Q: What is the target, and what is the starting point?

A: The target is a sulfurtransferase from Oceanospirillaceae, possibly a single domain of it, and the binder is an 86-residue minibinder. Every structure and binding outcome here is predicted from modeled complexes, not measured.

Target sequence: MKKMIAWFCLLYSCPQALTAQEQQAIHSETTPWPSSLENESELYTMEGYRLFRYRSPTPKQHDQAITVSTQQLVTLLKQLPAPILLDVQPLIWKSGFFIEKEPRLHIPSSYWLPNVGQGELEEAWADYFLQYLQDLTQGRQDYPIVIYCTADCWMSWNAVKRAAQWGYSHLYWYRDGSDGWQEADLETAEGKPEKFTP

Starting binder sequence: VDPALSGLSEDQLEELMRVAAQIFYAFDEDGSGDVSFEEFYAAMSEKQPDIIAGAEDPEALVRAVYRIAEAALLTDEEEEEWDRQQ

The two are predicted to dock like this:
């Protein structure tokens, strides 16, 4: 009787050791392992531009800009000089025209430059973006610029990164975009895409 | 180049085409199935009265825009592909 009880205590100790190995294996199975990094790297260029799933959650901050809330943007727009507002919401280009299915409501006085936030930016779209940056800033790379699209929109994140790569140094990222502006019941205007000449 | 368009600036043509696409998609959503030229002309004249009123031949202008815009609309396949890419 006493020897069998001691044997049961040893069996309980052995299961605890196996439980530790099970816990270690469970930790390994639940931990994101290196394959998730490979999948994430496929979403980006080598320079770090987003390539796919532009309509998905974005980071909360941008390393190359001041990320602003809706209220911070309202305050910023009251300053002199007022920042240039760039709406980079994508819009399909077909047969020499932007195909706009319904009016876009955006922040008043914005310049709408569709498709300039693509990760692999074709020369025609790059020239379009650069031309408007140069014209609107009068060649001043330190002029304040706000870049936005909708909420959960990587196009504006890429556009900030691109402008920074081109030497623009006074950038604001409005992460909540036109969705955040409308949710705050702020005044909107009907957007018109700026002329694109490919 | 369609002669009915020859009096337009590039900016005016782009504006008419932008509004034209919106008209086609708005009437299609109403379940009419088709956008008649009469419906299109009335809607375009309401949205762009100055460009239309300034034309030498407003009906010919709007008819040219109607044909170009109808041909330029997205197919169901093109719409689905665009949405998938976003």
């Amino acid at each position: 009787m006493k020897k069998m009880i001691a044997w049961f205590c040893l069996l309980y100790s052995c299961p605890q050791a196996l439980t530790a190995q099970e816990q270690q294996a469970i930790h390994s199975e639940t931990t994101p392992w290196p394959s998730s990094l490979e999948n994430e790297s496929e979403l980006y260029t080598m320079e770090g531009y987003r390539l796919f799933r532009y309509r998905s959650p974005t980071p909360k901050q941008h390393d190359q800009a001041i990320t602003v809330s809706t209220q911070q943007l309202v305050t910023l727009l009251k300053q002199l000089p007022a920042p240039i507002l760039l709406d980079v919401q994508p819009l399909i280009w077909k047969s020499g025209f932007f195909i706009e299915k319904e009016p876009r409501l955006h922040i008043p006085s914005s310049y709408w430059l569709p498709n300039v936030g693509q990760g692999e930016l074709e020369e025609a779209w790059a020239d379009y973006f650069l031309q408007y940056l140069q014209d609107l800033t009068q060649g001043r790379q330190d002029y304040p610029i706000v870049i936005y699209c909708t909420a959960d929109c990587w196009m504006s994140w890429n556009a900030v990164k691109r402008a920074a790569q081109w030497g623009y140094s006074h950038l604001y990222w409005y992460r909540d975009g036109s969705d955040g502006w409308q949710e705050a019941d702020l005044e909107t205007a009907e957007g018109k895409p700026e002329k694109f000449t490919p | 180049v369609d002669p009915a368009l020859s009096g337009l600036s590039e900016d005016q043509l782009e504006e008419l085409m932008r509004v034209a696409a919106q008209i086609f998609y708005a009437f299609d959503e109403d379940g009419s199935g088709d956008v008649s030229f009469e419906e299109f002309y009335a809607a375009m004249s309401e949205k762009q009265p100055d460009i239309i009123a300034g034309a030498e031949d407003p009906e010919a202008l709007v008819r040219a825009v109607y044909r170009i815009a109808e041909a330029a609309l997205l197919t169901d396949e093109e719409e689905e592909e665009w949405d998938r890419q976003q």

Q: Where is the site?

A: Almost entirely on the target's loops. The stretch from Pro90 to Pro103 mixes hydrophobic and charged residues, and is joined by Arg53 to Arg55 and Glu190 to Lys195.

Q: Does the Y25F candidate bind more tightly or more loosely than the starting design?

A: Far more loosely, by prediction. In the binder's first helix, Tyr25 rests against the target's Lys101, and so does Phe25. Binder Gln22 loses touch with target Glu102, while binder Leu74 picks up target Lys94. The missing hydroxyl may matter, but these contacts do not explain so large a drop.

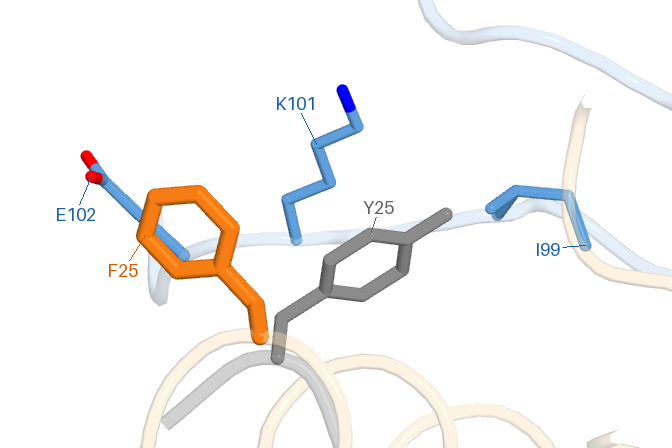
Y25F beside target Ile99, Lys101 and Glu102, with the old side chain gray, the new one orange and target residues blue. In every panel, a dashed line is a polar contact in that particular model; a bond that most other predictions lack is treated as absent in the text.

Q: Is the binder improved by Q85L?

A: It appears not; predicted binding is about the same. Gln85, in the binder's fifth helix, only grazes target Tyr54. Leu85 makes a backbone-to-backbone hydrogen bond with target Arg53, which needs no particular side chain. The starting sequence remains the working design.

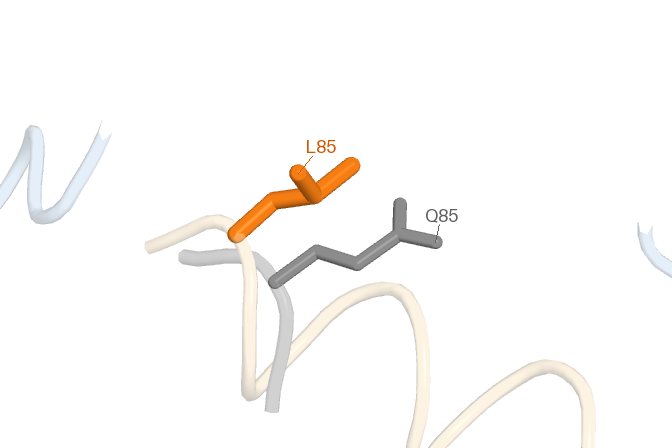
Q85L, with no target residue near enough to be drawn.

Q: Will the target be bound less tightly after Q22I with Y25W?

A: Yes, far less tightly in the prediction, and no reliable binding arrangement emerges. Binder Gln22 normally lies against target Glu100, Glu102 and Pro103, with Tyr25 a turn away at Lys101. Isoleucine removes a polar group beside acidic residues and tryptophan adds bulk, so either could be responsible.

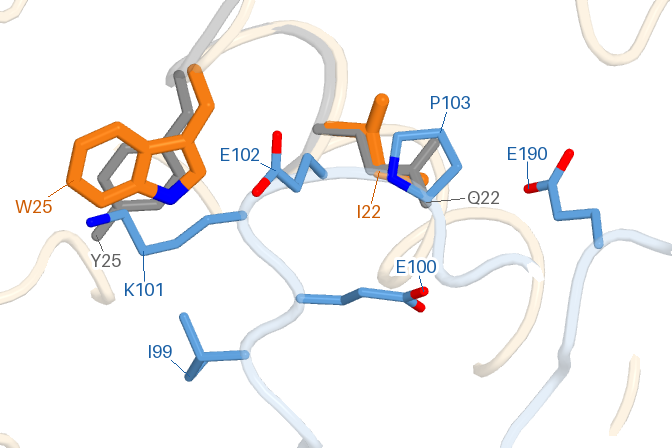
Q22I and Y25W laid onto the earlier pose, near target Ile99 to Pro103 and Glu190.

Q: Is A21Y together with W82N likely to strengthen binding?

A: No, it probably weakens it greatly, and the model cannot place the binder with confidence. Ala21, in the first helix, just brushes target Glu100. Trp82, in the fifth, covers target Pro90, Leu91 and Ile92, a nonpolar patch that a small, polar asparagine would cover poorly. The tyrosine could also be at fault.

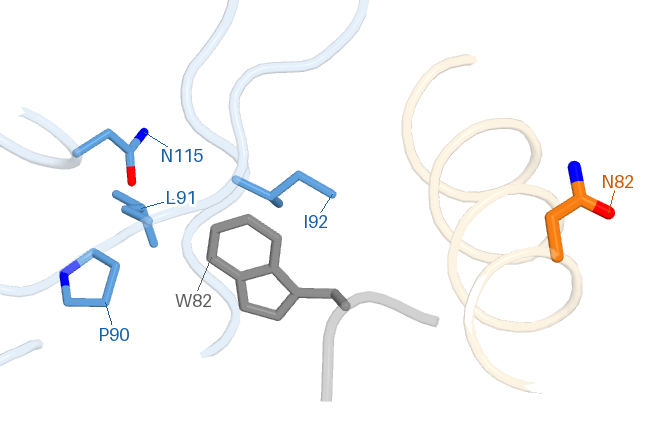
W82N laid onto the earlier pose, with target Pro90, Leu91, Ile92 and Asn115.

Q: Is L74D bad news for binding?

A: Yes, predicted binding suffers badly, and the binder's placement becomes uncertain. Leu74 sits in a binder loop and nestles against target Ile92 and Ile99. Aspartate presumably gives up that hydrophobic contact and brings a charge that is costly to bury.

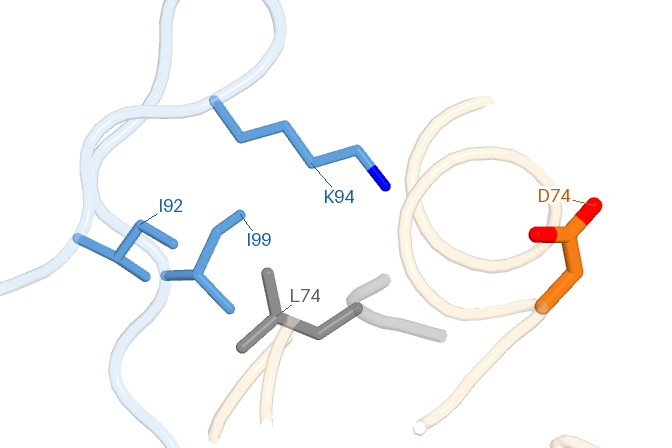
L74D laid onto the earlier pose, with target Ile92, Lys94 and Ile99.

Q: Do A72D and W82I give the target a stronger partner than the working design?

A: No, a much weaker one by prediction, with no dependable docking. Ala72, in the binder's fourth helix, lightly touches target Lys94, Ser95 and Ile99, so aspartate would put a charge near a hydrophobic side chain. Ile82 stays nonpolar but lacks tryptophan's broad face for Pro90 to Ile92. The two effects cannot be separated.

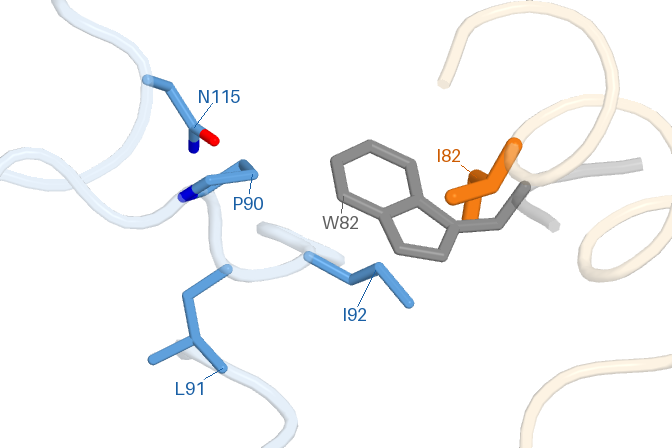
W82I with target Pro90, Leu91, Ile92 and Asn115.

Q: Does E14R make binding tighter or looser?

A: Tighter, the model predicts. Glu14, in the binder's first helix, lies along target Lys195 without forming a salt bridge. Arg14 keeps that contact, although it brings two positive charges close together. The contacts therefore do not account for the gain. This candidate becomes the working design.

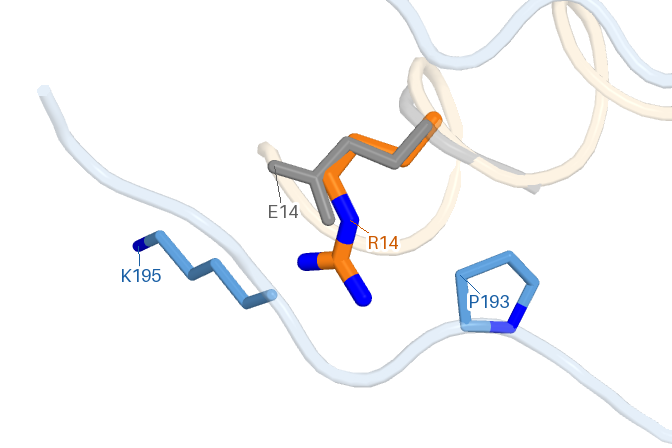
E14R with target Pro193 and Lys195.

Q: Is the binder improved by D28L with A72I?

A: It appears so; predicted binding rises. Position 28, in the first helix, has no lasting contact with the target as either aspartate or leucine. Where Ala72 only skimmed the surface, Ile72 presses against target Ser95, Phe97 and Ile99 and makes a backbone hydrogen bond to Lys94. A larger nonpolar side chain plausibly fills the space better, but Leu28 may contribute indirectly. Both substitutions are carried forward.

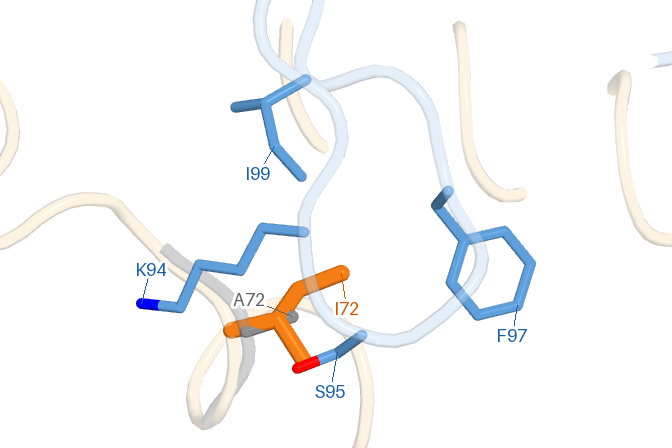
A72I with target Lys94, Ser95, Phe97 and Ile99.

Q: Will the target be held less tightly after R14K?

A: Yes, less tightly, according to the model. Binder Lys14 leaves target Lys195 and instead hydrogen-bonds to the backbone of Gly96. Since arginine outperforms both glutamate and lysine, positive charge alone seems insufficient; its reach or flat tip may matter. Arg14 stays.

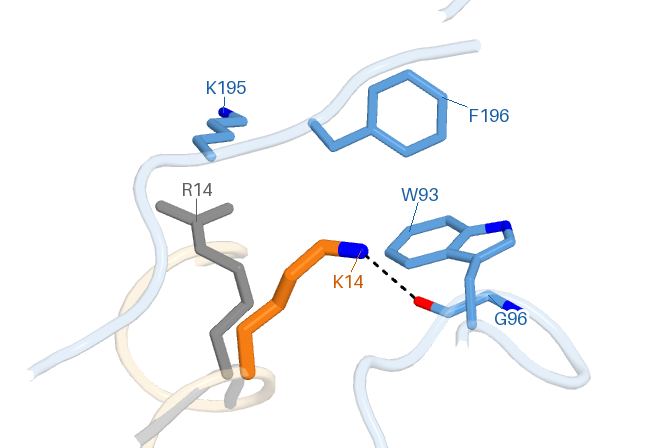
R14K with target Trp93, Gly96, Lys195 and Phe196.

Q: Is R18P likely to strengthen binding?

A: No, it probably weakens it sharply. Arg18, in the binder's first helix, forms salt bridges with target Glu100 and Glu190 and leans on Lys192 despite their like charges. Pro18 touches Glu100 and Pro193 but cannot form those bridges, and proline tends to distort helices. Nearby contacts rearrange too: binder Glu10 and Arg14 release target Lys195, which pairs with binder Asp11 instead.

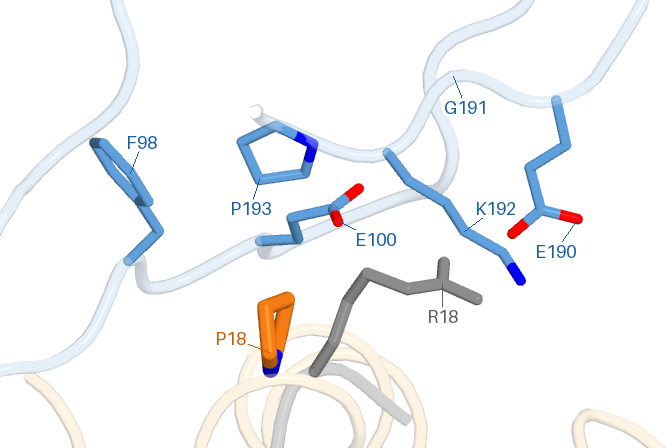
R18P with target Phe98, Glu100 and Glu190 to Pro193.

Q: Is E79I bad news for binding?

A: Yes, a large predicted loss. Glu79, in the binder's fifth helix, forms a salt bridge with target Lys101. Ile79 touches both Lys101 and Ile92, but that apparently cannot replace the charge pairing. Target Lys94 also loses its hydrogen bond with the backbone of binder Leu73 and its snug fit against Glu78, though it gains contact with Leu74.

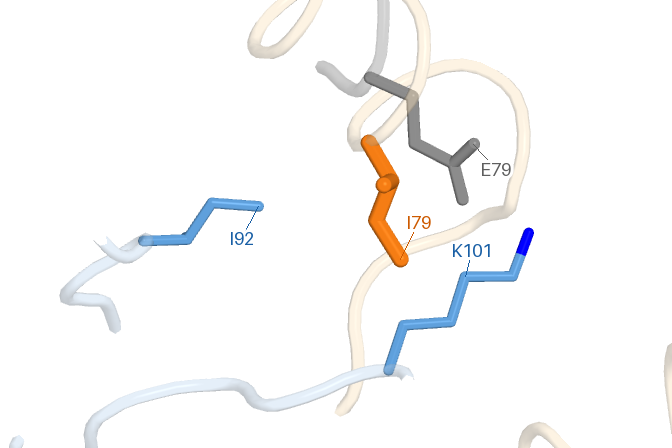
E79I with target Ile92 and Lys101.

Q: Does A21F give the target a stronger partner?

A: Yes, a stronger one in the prediction. Binder Ala21 hardly reaches target Glu100, whereas Phe21 settles against Phe97 and Ile99, where a nonpolar ring is a natural match. Binder Tyr25 now meets Ile99 as well, while Ile72 trades Ile99 for closer contact with Lys94. The gain likely comes from covering this hydrophobic patch more fully, and Phe21 joins the working design.

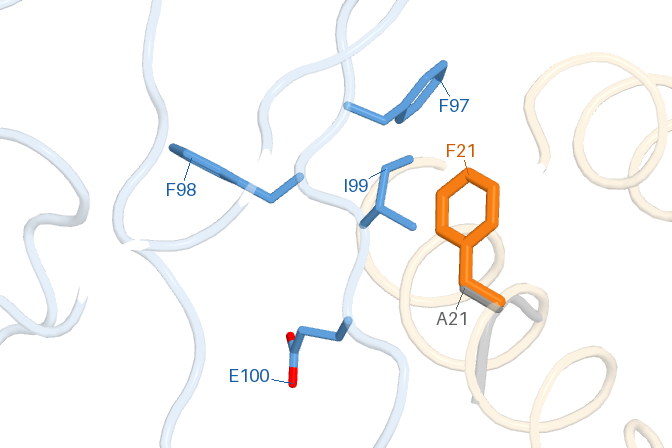
A21F with target Phe97, Phe98, Ile99 and Glu100.

Q: Does the candidate with F21K and E78Q bind more tightly or more loosely?

A: Far more loosely, by prediction, and where it sits is unclear. Lys21 replaces the ring facing target Phe97 and Ile99 with a charged chain. In the binder's fifth helix, Gln78 lacks the charge that lets Glu78 form a salt bridge with target Lys94. Either change could do the damage.

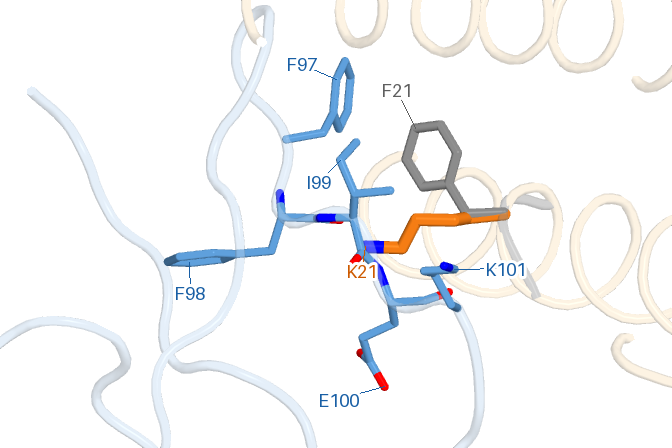
F21K laid onto the earlier pose, with target Phe97 to Lys101.

Q: Is the binder improved by E78D?

A: It appears not; predicted binding worsens greatly. Glu78 lies along target Lys94 and pairs with its charge, while Asp78, one carbon shorter, keeps no stable contact with the target. The binder moves: its Thr75 now hydrogen-bonds to Lys94 in place of Leu73, and Leu13 meets Phe97, but Leu74 leaves Ile92 and Tyr25 leaves Ile99. Reach evidently matters here as well as charge.

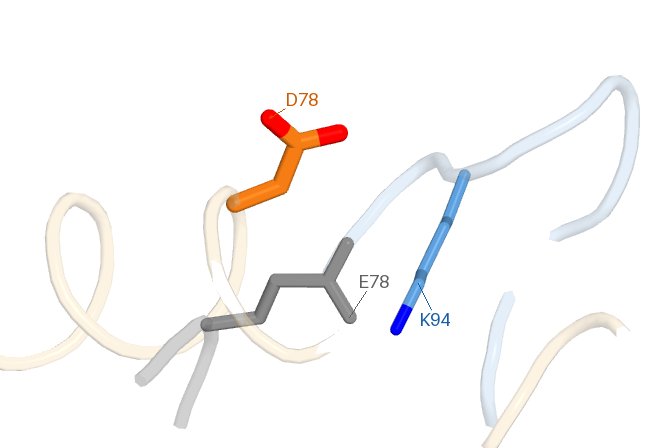
E78D with target Lys94.

Q: Will the target be bound less tightly after F21Y with E78L?

A: Yes, much less tightly in the model, which finds no convincing placement. Binder Tyr21 adds a hydroxyl to the ring facing target Phe97 and Ile99, and Leu78 cannot form the salt bridge with Lys94. The drop with E78D makes position 78 a suspect, but tyrosine's own effect remains unknown.

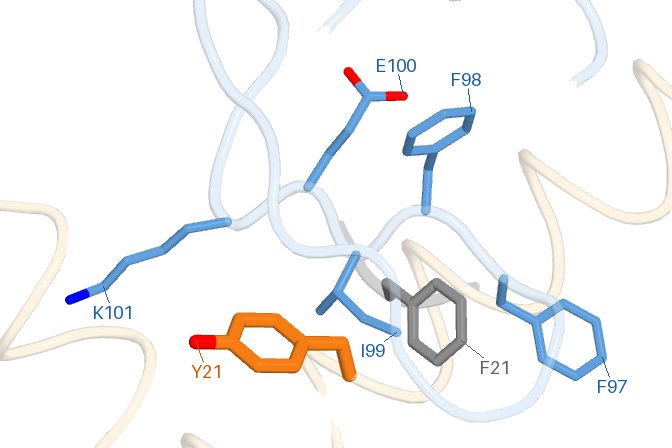
F21Y with target Phe97 to Lys101.

Q: Which design is best overall?

A: The one carrying E14R, A21F, D28L and A72I. It is predicted to bind far better than the start, with a confidently modeled interface.

Final binder sequence: VDPALSGLSEDQLRELMRVAFQIFYAFLEDGSGDVSFEEFYAAMSEKQPDIIAGAEDPEALVRAVYRIAEAILLTDEEEEEWDRQQ

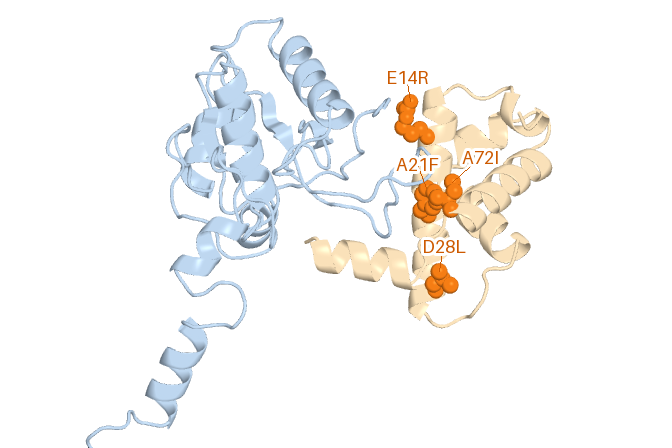
The final complex, with the target pale blue, the binder pale orange and side chains that differ from the start as orange spheres.

Q: What does this target want from a binder?

A: The predictions favor nonpolar cover for the target's Ile92, Phe97 and Ile99, supplied by the binder's Phe21 and Leu74, with Met17 and Ile72 alongside. Trp82 covers Pro90 to Ile92, though it is only ever replaced alongside another substitution, as are Gln22 and Ala72.

Around that core, they favor long, charged binder side chains: Arg18 for the target's Glu100 and Glu190, Glu78 for Lys94, and Glu79 for Lys101. Tyrosine at 25 and arginine at 14 are also preferred, for less clear reasons, while position 85 tolerates leucine.

They argue against a charge at 74, proline at 18, a shorter acid at 78 and trading the salt bridge at 79 for hydrophobic contact. Even conservative swaps, such as Y25F and R14K, cost predicted binding.